# Mutating a minibinder against a DjlA-like domain

The binder covered a largely helical surface of the co-chaperone DjlA N-terminal domain-containing protein from Arenicella, where nonpolar patches alternated with acidic residues and short loops. All structures and binding effects below were computed and would need confirmation by experiment.

Target sequence: MLCSDNAPIYAFMKPTIPPKAALLLATITITAIDGELDAHEMAIINRLDGFKTTDDWNTAIAVWNDTPLEDCIPLVAASLDEKQQRIAMANMFDIAMADGYLDEAENLLLRAYANTFEVSEADIEKIVDVITIKNDRSKF

Starting binder, 92 residues: MTEEERREFLERFGTPEGTILSMRAYLAAVATGTDPDEEAAVAAAERVMDEEGITDPDDRELFVRFLIHRLRFRTGLAAIRALAFGVPPPAQ

Predicted starting complex, target first:
């Protein structure tokens, strides 16, 4: 008699999660450390549309609910490939910079993600430059 | 919080809107100090639910139980700082 019929399912709860759930989890963590939510941050979260009622949303929320933020960071890194990590990094910066500046807690979290993803400072500068340009409404 | 209660919570609050409510309650609870207790969690959850018009007793009880559970997994800024500077926690 092999293992119980359902034991392998629970025994195989993996240390990674689906990439879309990992992207959503990353956006949850940067939003939560801010301490305030606004319409711009919700608009950016909704830009990842198609996830509002999916298993990926449920997975991300379940992980957030049971996992300290410092353990979410390596989980996200393990669940995304290099290109997906760059996408997550850019989206987290876009969310954090929605009100025009980074506070200390947001900056620290973004540095933790960047170091864990091994994203260079030069690449971070490129991301910040593009976000600053696209958010500048002063010329209109 | 039981596995069935977790599943029910996710069914009722596992949406972007429910996530925002959960995060507001969590942040309100931790704002009272570095080590909030169950009383602080209940007060924070009730404040958020009152503001959002959540009146169903079963929903309110489930939300409170969730917040007490979530506070077991508080974030330590020292641990995030270690990741930012390349000194990760010991192996999991």
């Amino acid at each position: 008699m092999l293992c119980s019929d359902n034991a392998p399912i629970y025994a195989f709860m993996k240390p990674t999660i689906p990439p879309k759930a990992a992207l959503l989890l990353a956006t949850i963590t940067i939003t939560a450390i801010d301490g305030e939510l606004d319409a711009h941050e919700m608009a950016i979260i909704n830009r990842l549309d198609g996830f509002k009622t999916t298993d990926d949303w449920n997975t991300a929320i379940a992980v957030w609910n049971d996992t300290p933020l410092e353990d979410c960071i390596p989980l996200v890194a393990a669940s995304l490939d290099e290109k997906q990590q760059r996408i997550a990094m850019a989206n987290m910066f876009d969310i954090a910079m929605a009100d025009g500046y980074l506070d200390e807690a947001e900056n620290l979290l973004l540095r933790a993600y960047a170091n864990t993803f091994e994203v260079s400072e030069a690449d971070i500068e490129k991301i910040v430059d593009v976000i600053t340009i696209k958010n500048d409404r002063s010329k209109f | 919080m039981t596995e069935e209660e977790r599943r029910e919570f996710l069914e009722r609050f596992g949406t972007p809107e429910g996530t925002i409510l959960s995060m507001r309650a969590y942040l309100a609870a931790v704002a009272t100090g570095t080590d909030p207790d169950e009383e602080a969690a209940v007060a924070a959850a009730e404040r958020v639910m009152d503001e959002e018009g959540i009146t169903d007793p079963d929903d309110r009880e489930l939300f409170v139980r969730f917040l007490i559970h979530r506070l077991r997994f508080r974030t330590g800024l020292a641990a995030i700082r270690a990741l930012a500077f390349g000194v990760p926690p010991p192996a999991q």

Binder helices 1 and 2 lay across the target's I28–M42 and W57–D66 regions. Helix 4 and the next loop followed target W64–L69, and helix 5 reached E70 and L108–N115. Each step mutated the template, the best design so far, and was compared with it. Mutated positions always belong to the binder, and their contact partners to the target.

## 1. P16M and F66N

P16 in helix 2 rested against K52 and W57, and F66 in helix 4 against N65. Together the mutations were predicted to stabilize the complex, and both entered the template. M16 touched I45 and W57, N66 hydrogen-bonded to N65, and binder L77 gained contact with L108. Methionine's reach and asparagine's polar amide both plausibly suited their partners, but their effects were not separated.

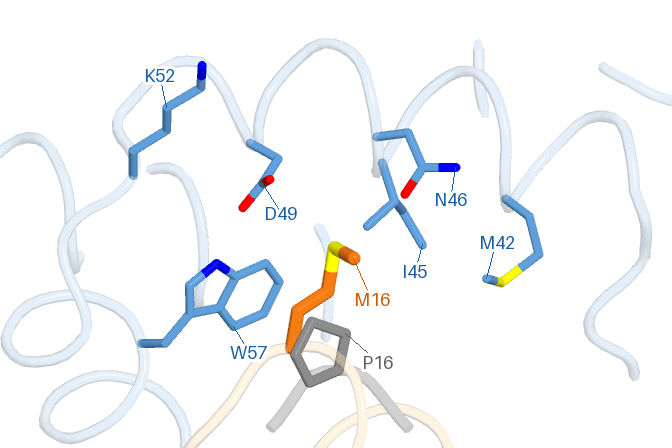
P16M near target I45, K52 and W57, with the old side chain gray, the new one orange and target residues blue. Throughout, dashed lines are the polar contacts of just the one model drawn; the discussion ignores those that don't recur across predictions.

## 2. L10E

L10 in helix 1 lay against I61 and A62. Glutamate was predicted to destabilize the complex strongly and was discarded. No reliable binding arrangement emerged, probably because a charge is costly to bury against these nonpolar side chains.

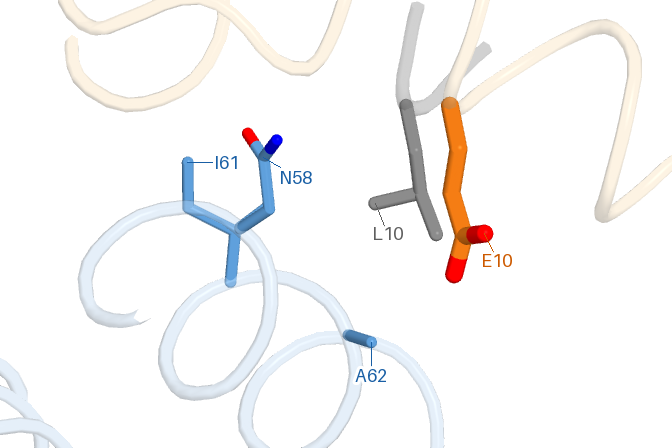
L10E beside target N58, I61 and A62.

## 3. F73S

F73 in helix 4 contacted D66 and P68. A large destabilization was predicted for serine, so phenylalanine stayed. The variant could not be placed with confidence. Aromatic rings often stack well against proline, and the small serine presumably left that surface uncovered.

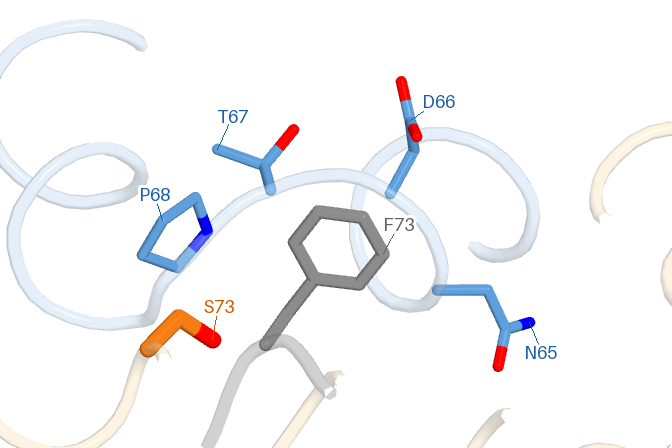
F73S with target D66, T67 and P68.

## 4. Y26F and L27Y

In helix 2, Y26 touched A32 and W64, while L27 touched A32 and G35. The pair was predicted to destabilize the complex and was dropped. F26 had no persistent target contact. Y27 lay against A32, I33 and G35 and hydrogen-bonded to the A32 and I33 backbone, and binder F73 gained contact with T67. These additions may not have offset the loss at position 26, although either mutation could have been responsible.

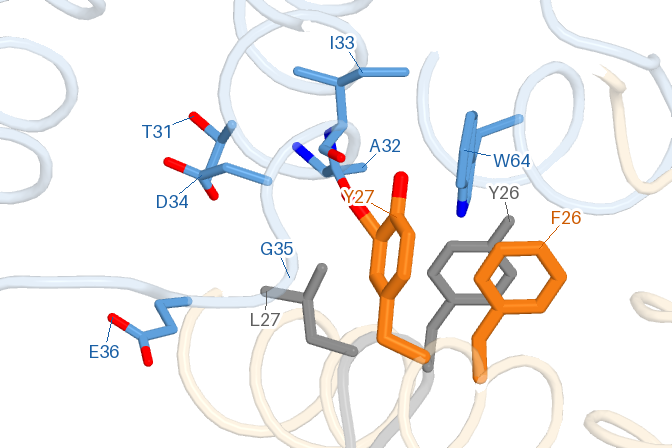
Y26F and L27Y near target A32, I33, G35 and W64.

## 5. F73Y and T75W

F73 covered D66 and P68. T75, in the following loop, touched L69 and E70, hydrogen-bonding to the backbone of L69 and to E70. Predictions showed a strongly destabilized complex, and neither mutation was kept. With no dependable model, the cause was uncertain: tryptophan may have crowded the loop and removed threonine's hydrogen bonding, or tyrosine's hydroxyl may have fitted poorly.

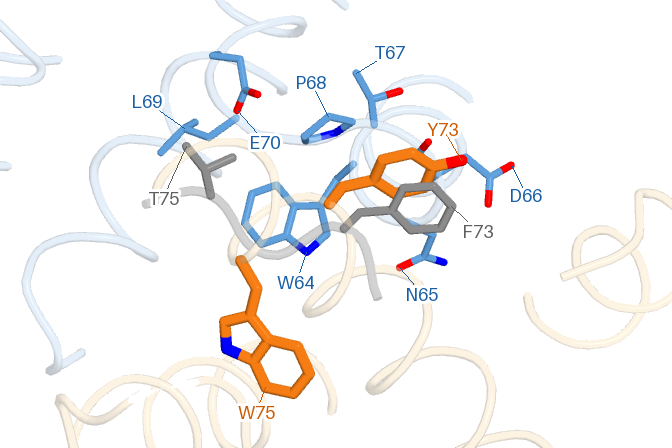
F73Y and T75W, overlaid on the template's pose, along target D66–E70.

## 6. A79T

A79 in helix 5 touched E70. Threonine was predicted to stabilize the complex strongly and joined the template. T79 still touched E70. Elsewhere, binder L77 gained contact with A105, while I80 lost E70 and L83 lost I73. The larger side chain may have adjusted how helix 5 sat, but the contacts did not explain the size of the gain.

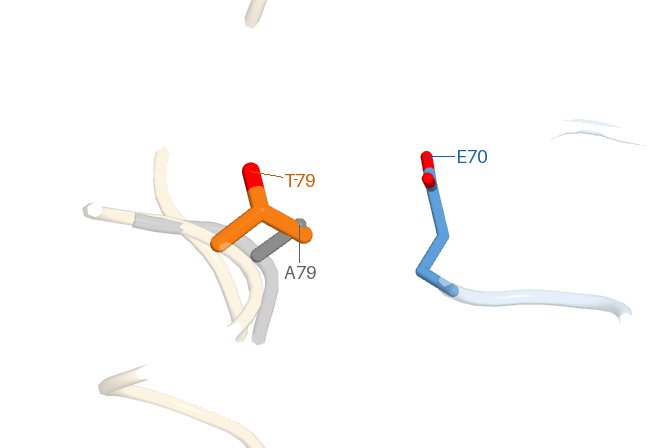
A79T next to target E70.

## 7. I20L and L83F

I20 in helix 2 only grazed L37, M42 and I45. L83 in helix 5 met E70, and its backbone hydrogen-bonded to N115. This combination was rejected after a prediction of severe destabilization. Its placement was unreliable. Phenylalanine may have been too bulky, although a contribution from the altered branching at position 20 could not be excluded.

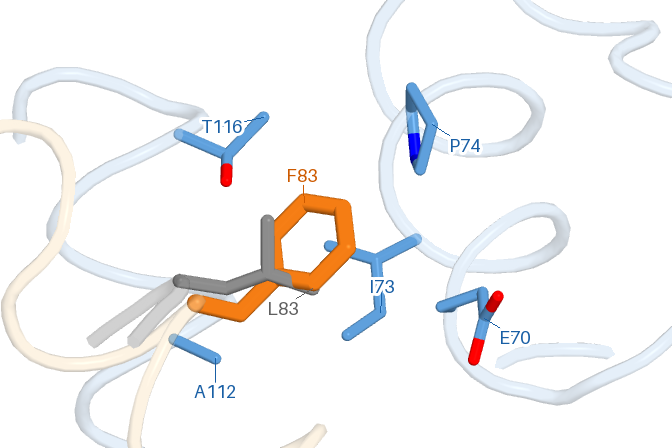
L83F among target E70, I73, A112 and T116.

## 8. L27E and A84M

L27 lay against A32 and G35, and A84 in helix 5 against L108, R111 and A112. The mutations were predicted to destabilize the complex greatly and were set aside. No convincing pose was found. Glutamate would bring negative charge near target D34 and E36, while methionine might overfill alanine's space. Either could account for the result.

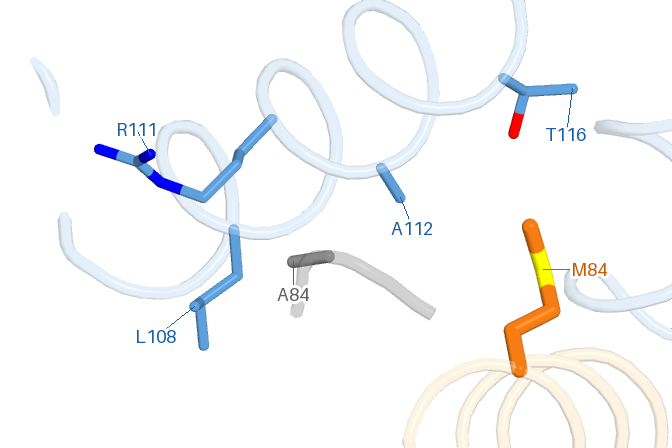
A84M, overlaid on the template's pose, near target L108, R111 and A112.

## 9. L10M and R24K

L10 touched N58, I61 and A62, with a backbone hydrogen bond to N58. R24 in helix 2 brushed L37. Predicted stability was essentially unchanged, and the template was retained. M10 preserved leucine's contacts, and K24 rested against L37. Taken with step 2, this suggested that position 10 needed nonpolar character more than leucine's exact shape.

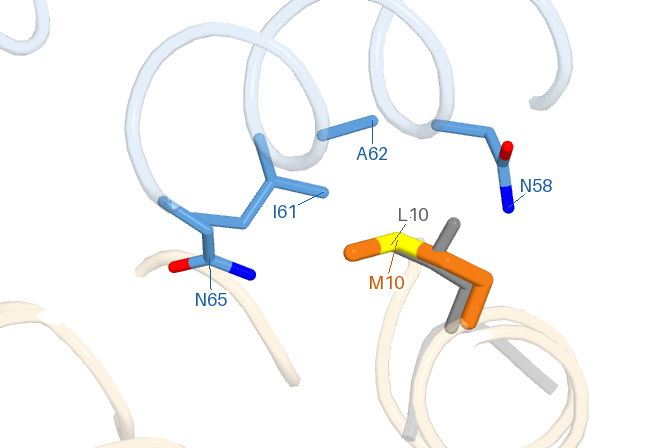
L10M beside target N58, I61 and A62.

## 10. R70Q

R70 in helix 4 lay along W64 and N65 and hydrogen-bonded to the W64 backbone. With glutamine, the complex was predicted to be greatly destabilized, so arginine remained. The binder had no well-defined placement. The shorter, neutral side chain probably could not reproduce arginine's reach to the backbone or its attraction to an acidic surface.

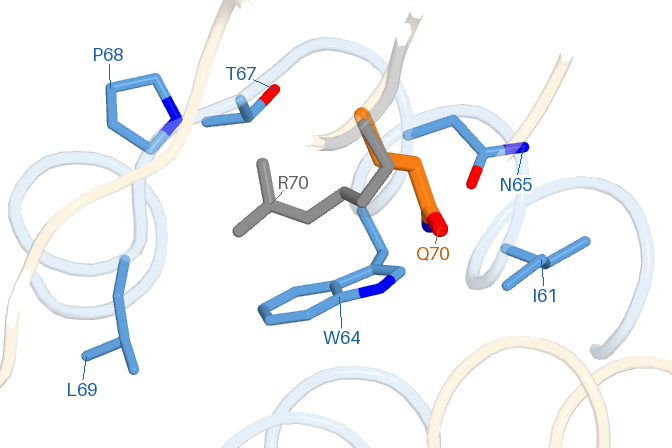
R70Q, overlaid on the template's pose, near target W64 and N65.

## 11. F73L

F73 again started against D66 and P68. Leucine was predicted to destabilize the complex markedly and was not adopted. L73 touched D66, T67 and P68, and helix 5 gained contacts with E70, I73 and A112. However, binder L10 and G14 lost their backbone hydrogen bonds to N58, and T19 lost I28. Nonpolar character alone seemed insufficient; the flat ring may have helped seat the whole binder.

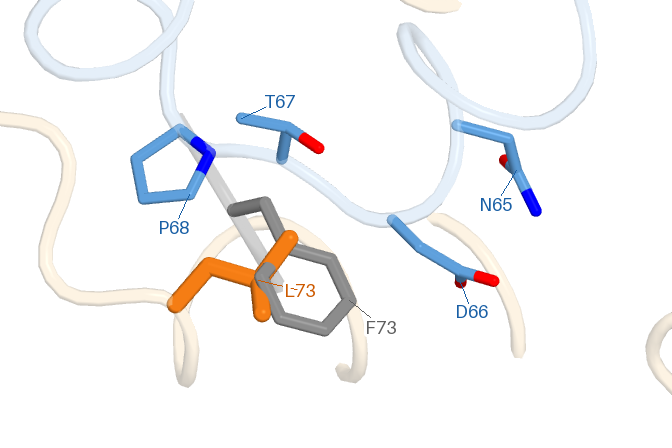
F73L with target D66, T67 and P68.

## 12. R81L

R81 in helix 5 formed a salt bridge with E104 and lay against L108. Strong destabilization was predicted, and the mutation was discarded. No trustworthy pose remained. Leucine could in principle cover L108 but cannot pair with E104, which pointed to the charge interaction as important.

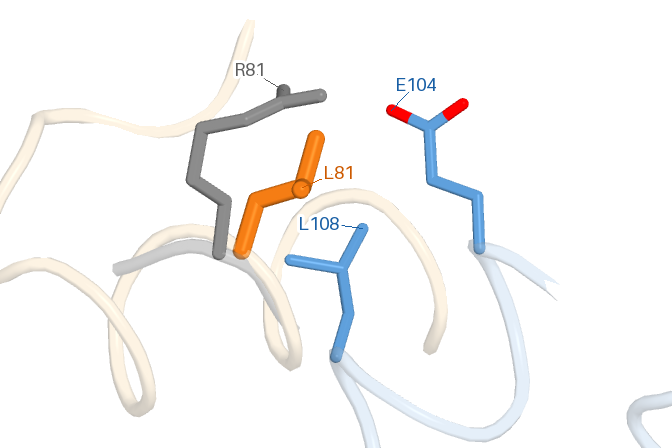
R81L near target E104 and L108.

## 13. M23V and L83I

M23 in helix 2 contacted I28 and T31. L83 touched E70 and made its backbone hydrogen bond to N115. The two mutations were predicted to stabilize the complex and were carried forward. V23 met T31 and A32, while I83 kept leucine's interactions and added A112. Compact, branched side chains may have fitted these sites better, though neither was tested alone.

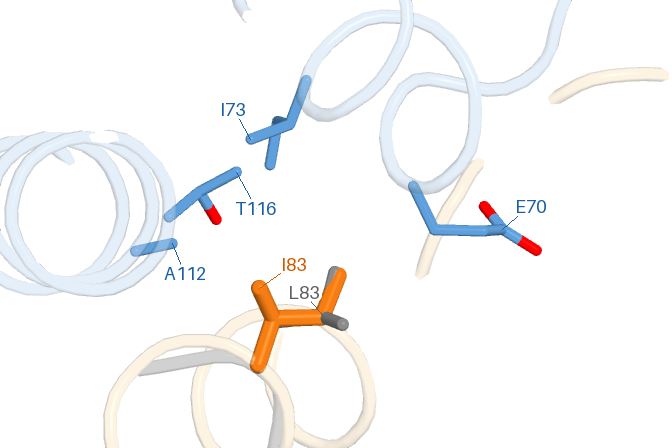
L83I among target E70, I73, A112 and T116.

## 14. Y26E and R81P

Y26 touched A32 and W64, and R81 engaged E104 and L108. A heavily destabilized complex was predicted, leaving the template as it was. E26 made no lasting contact, and P81 only skimmed L108. The binder shifted, losing backbone hydrogen bonds to N58 and the M16 contact with N46, while gaining interactions with I28, W57 and N65. Loss of the ring, loss of the salt bridge and proline's distortion of a helix were all plausible causes.

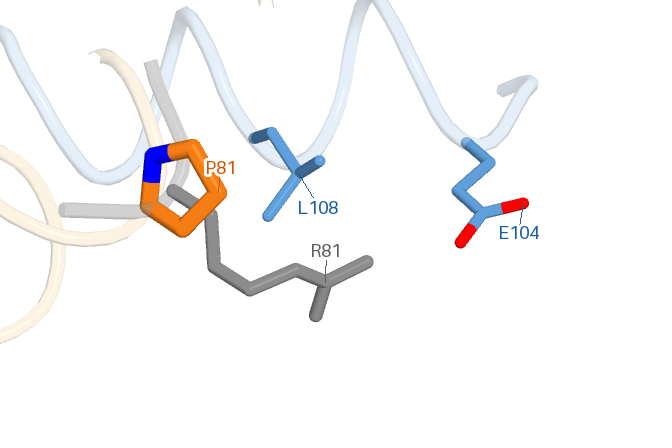
R81P near target E104 and L108.

## 15. R70N and T75V

R70 contacted W64 and N65, and T75 contacted L69 and E70; both formed hydrogen bonds to the target backbone. The pair was predicted to destabilize the complex sharply and was rejected. Its binding arrangement was unresolved. Asparagine is shorter still than the glutamine of step 10, and valine lacks threonine's hydroxyl. The cost of T75V itself remained unknown.

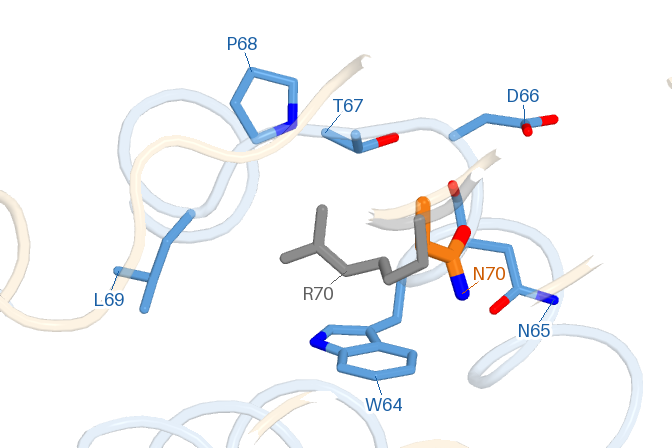
R70N, overlaid on the template's pose, near target W64 and N65.

## 16. L77V

L77 in helix 5 touched A105. Valine was predicted to leave stability about the same, and leucine was kept. V77 made only marginal contact with L108, suggesting that the A105 contact contributed little.

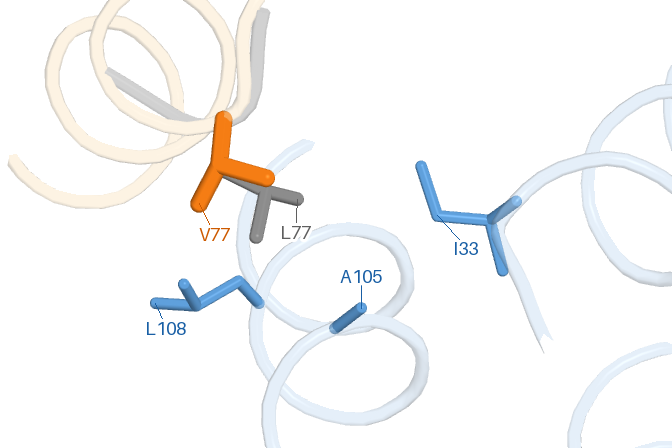
L77V near target I33, A105 and L108.

## 17. M16P and F73H

M16 spanned I45, N46, D49 and W57, while F73 covered D66 and P68. Destabilization was predicted, and neither change was retained. P16 touched only W57 and H73 only D66, although binder G14 gained a backbone hydrogen bond to N58. Reduced coverage at either site could explain the loss. The penalty was milder than with serine or leucine at position 73, perhaps because histidine kept a flat ring.

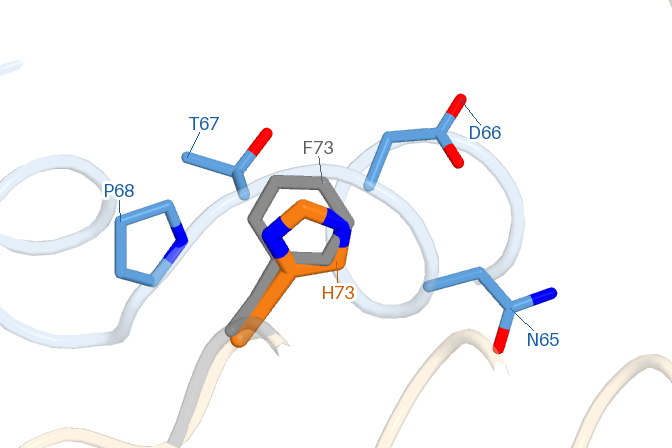
F73H with target D66, T67 and P68.

## 18. F73H and A84E

F73 lay against D66 and P68, and A84 against R111 and A112. This pair was predicted to destabilize the complex strongly and was dropped. The variant could not be positioned reliably. Since F73H had retained a pose in step 17, glutamate may have added a penalty by crowding the site, despite the nearby positive R111.

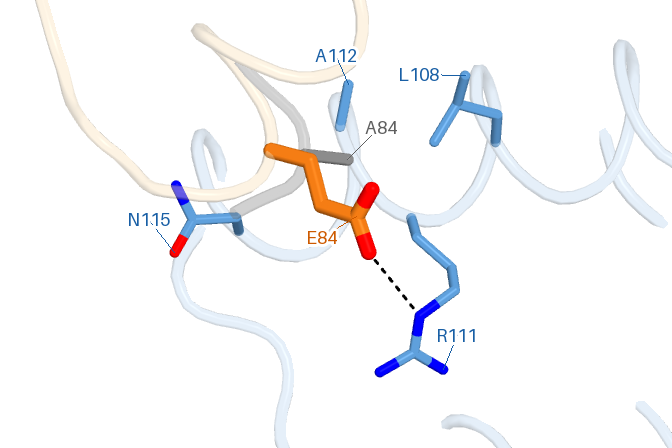
A84E near target L108, R111, A112 and N115.

## The final design

The best design was the template from step 13, carrying P16M, M23V, F66N, A79T and L83I. Its modelled interface was confident, and the complex was predicted to be far more stable than the starting one.

Final sequence: MTEEERREFLERFGTMEGTILSVRAYLAAVATGTDPDEEAAVAAAERVMDEEGITDPDDRELFVRNLIHRLRFRTGLATIRAIAFGVPPPAQ

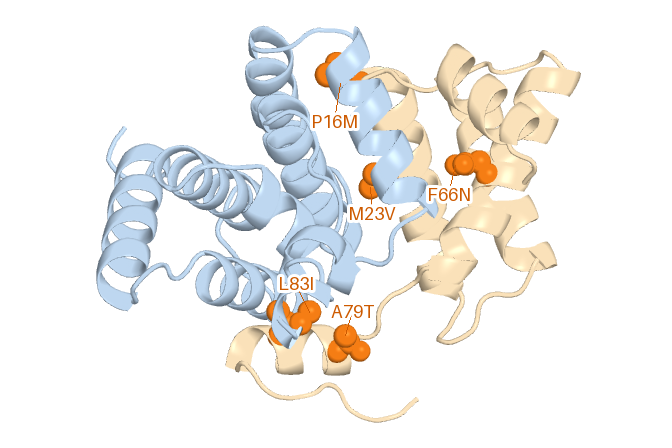
The final complex, with the target pale blue, the binder pale orange and side chains that differ from the start as orange spheres.

## What the target wants from a binder

Single mutations gave the clearest guidance. The predictions favored a nonpolar residue at binder position 10 against target I61 and A62, phenylalanine at 73 over D66 and P68, arginine at 70 reaching the W64 backbone, and arginine at 81 pairing with E104. Threonine at 79, beside E70, gave the largest predicted gain. Position 77 tolerated a smaller nonpolar residue.

Paired mutations gave less certain support to methionine at 16 near I45 and W57, asparagine at 66 bonding to N65, and compact branched residues at 23 and 83. They also favored keeping binder Y26, L27, the hydrogen-bonding T75 and the small A84.

The predictions argued against placing charge on the nonpolar patch under position 10, shortening or neutralizing the arginines at 70 and 81, and replacing F73. More tentatively, they disfavored added bulk at 75, 83 and 84, and glutamate at 26, 27 and 84.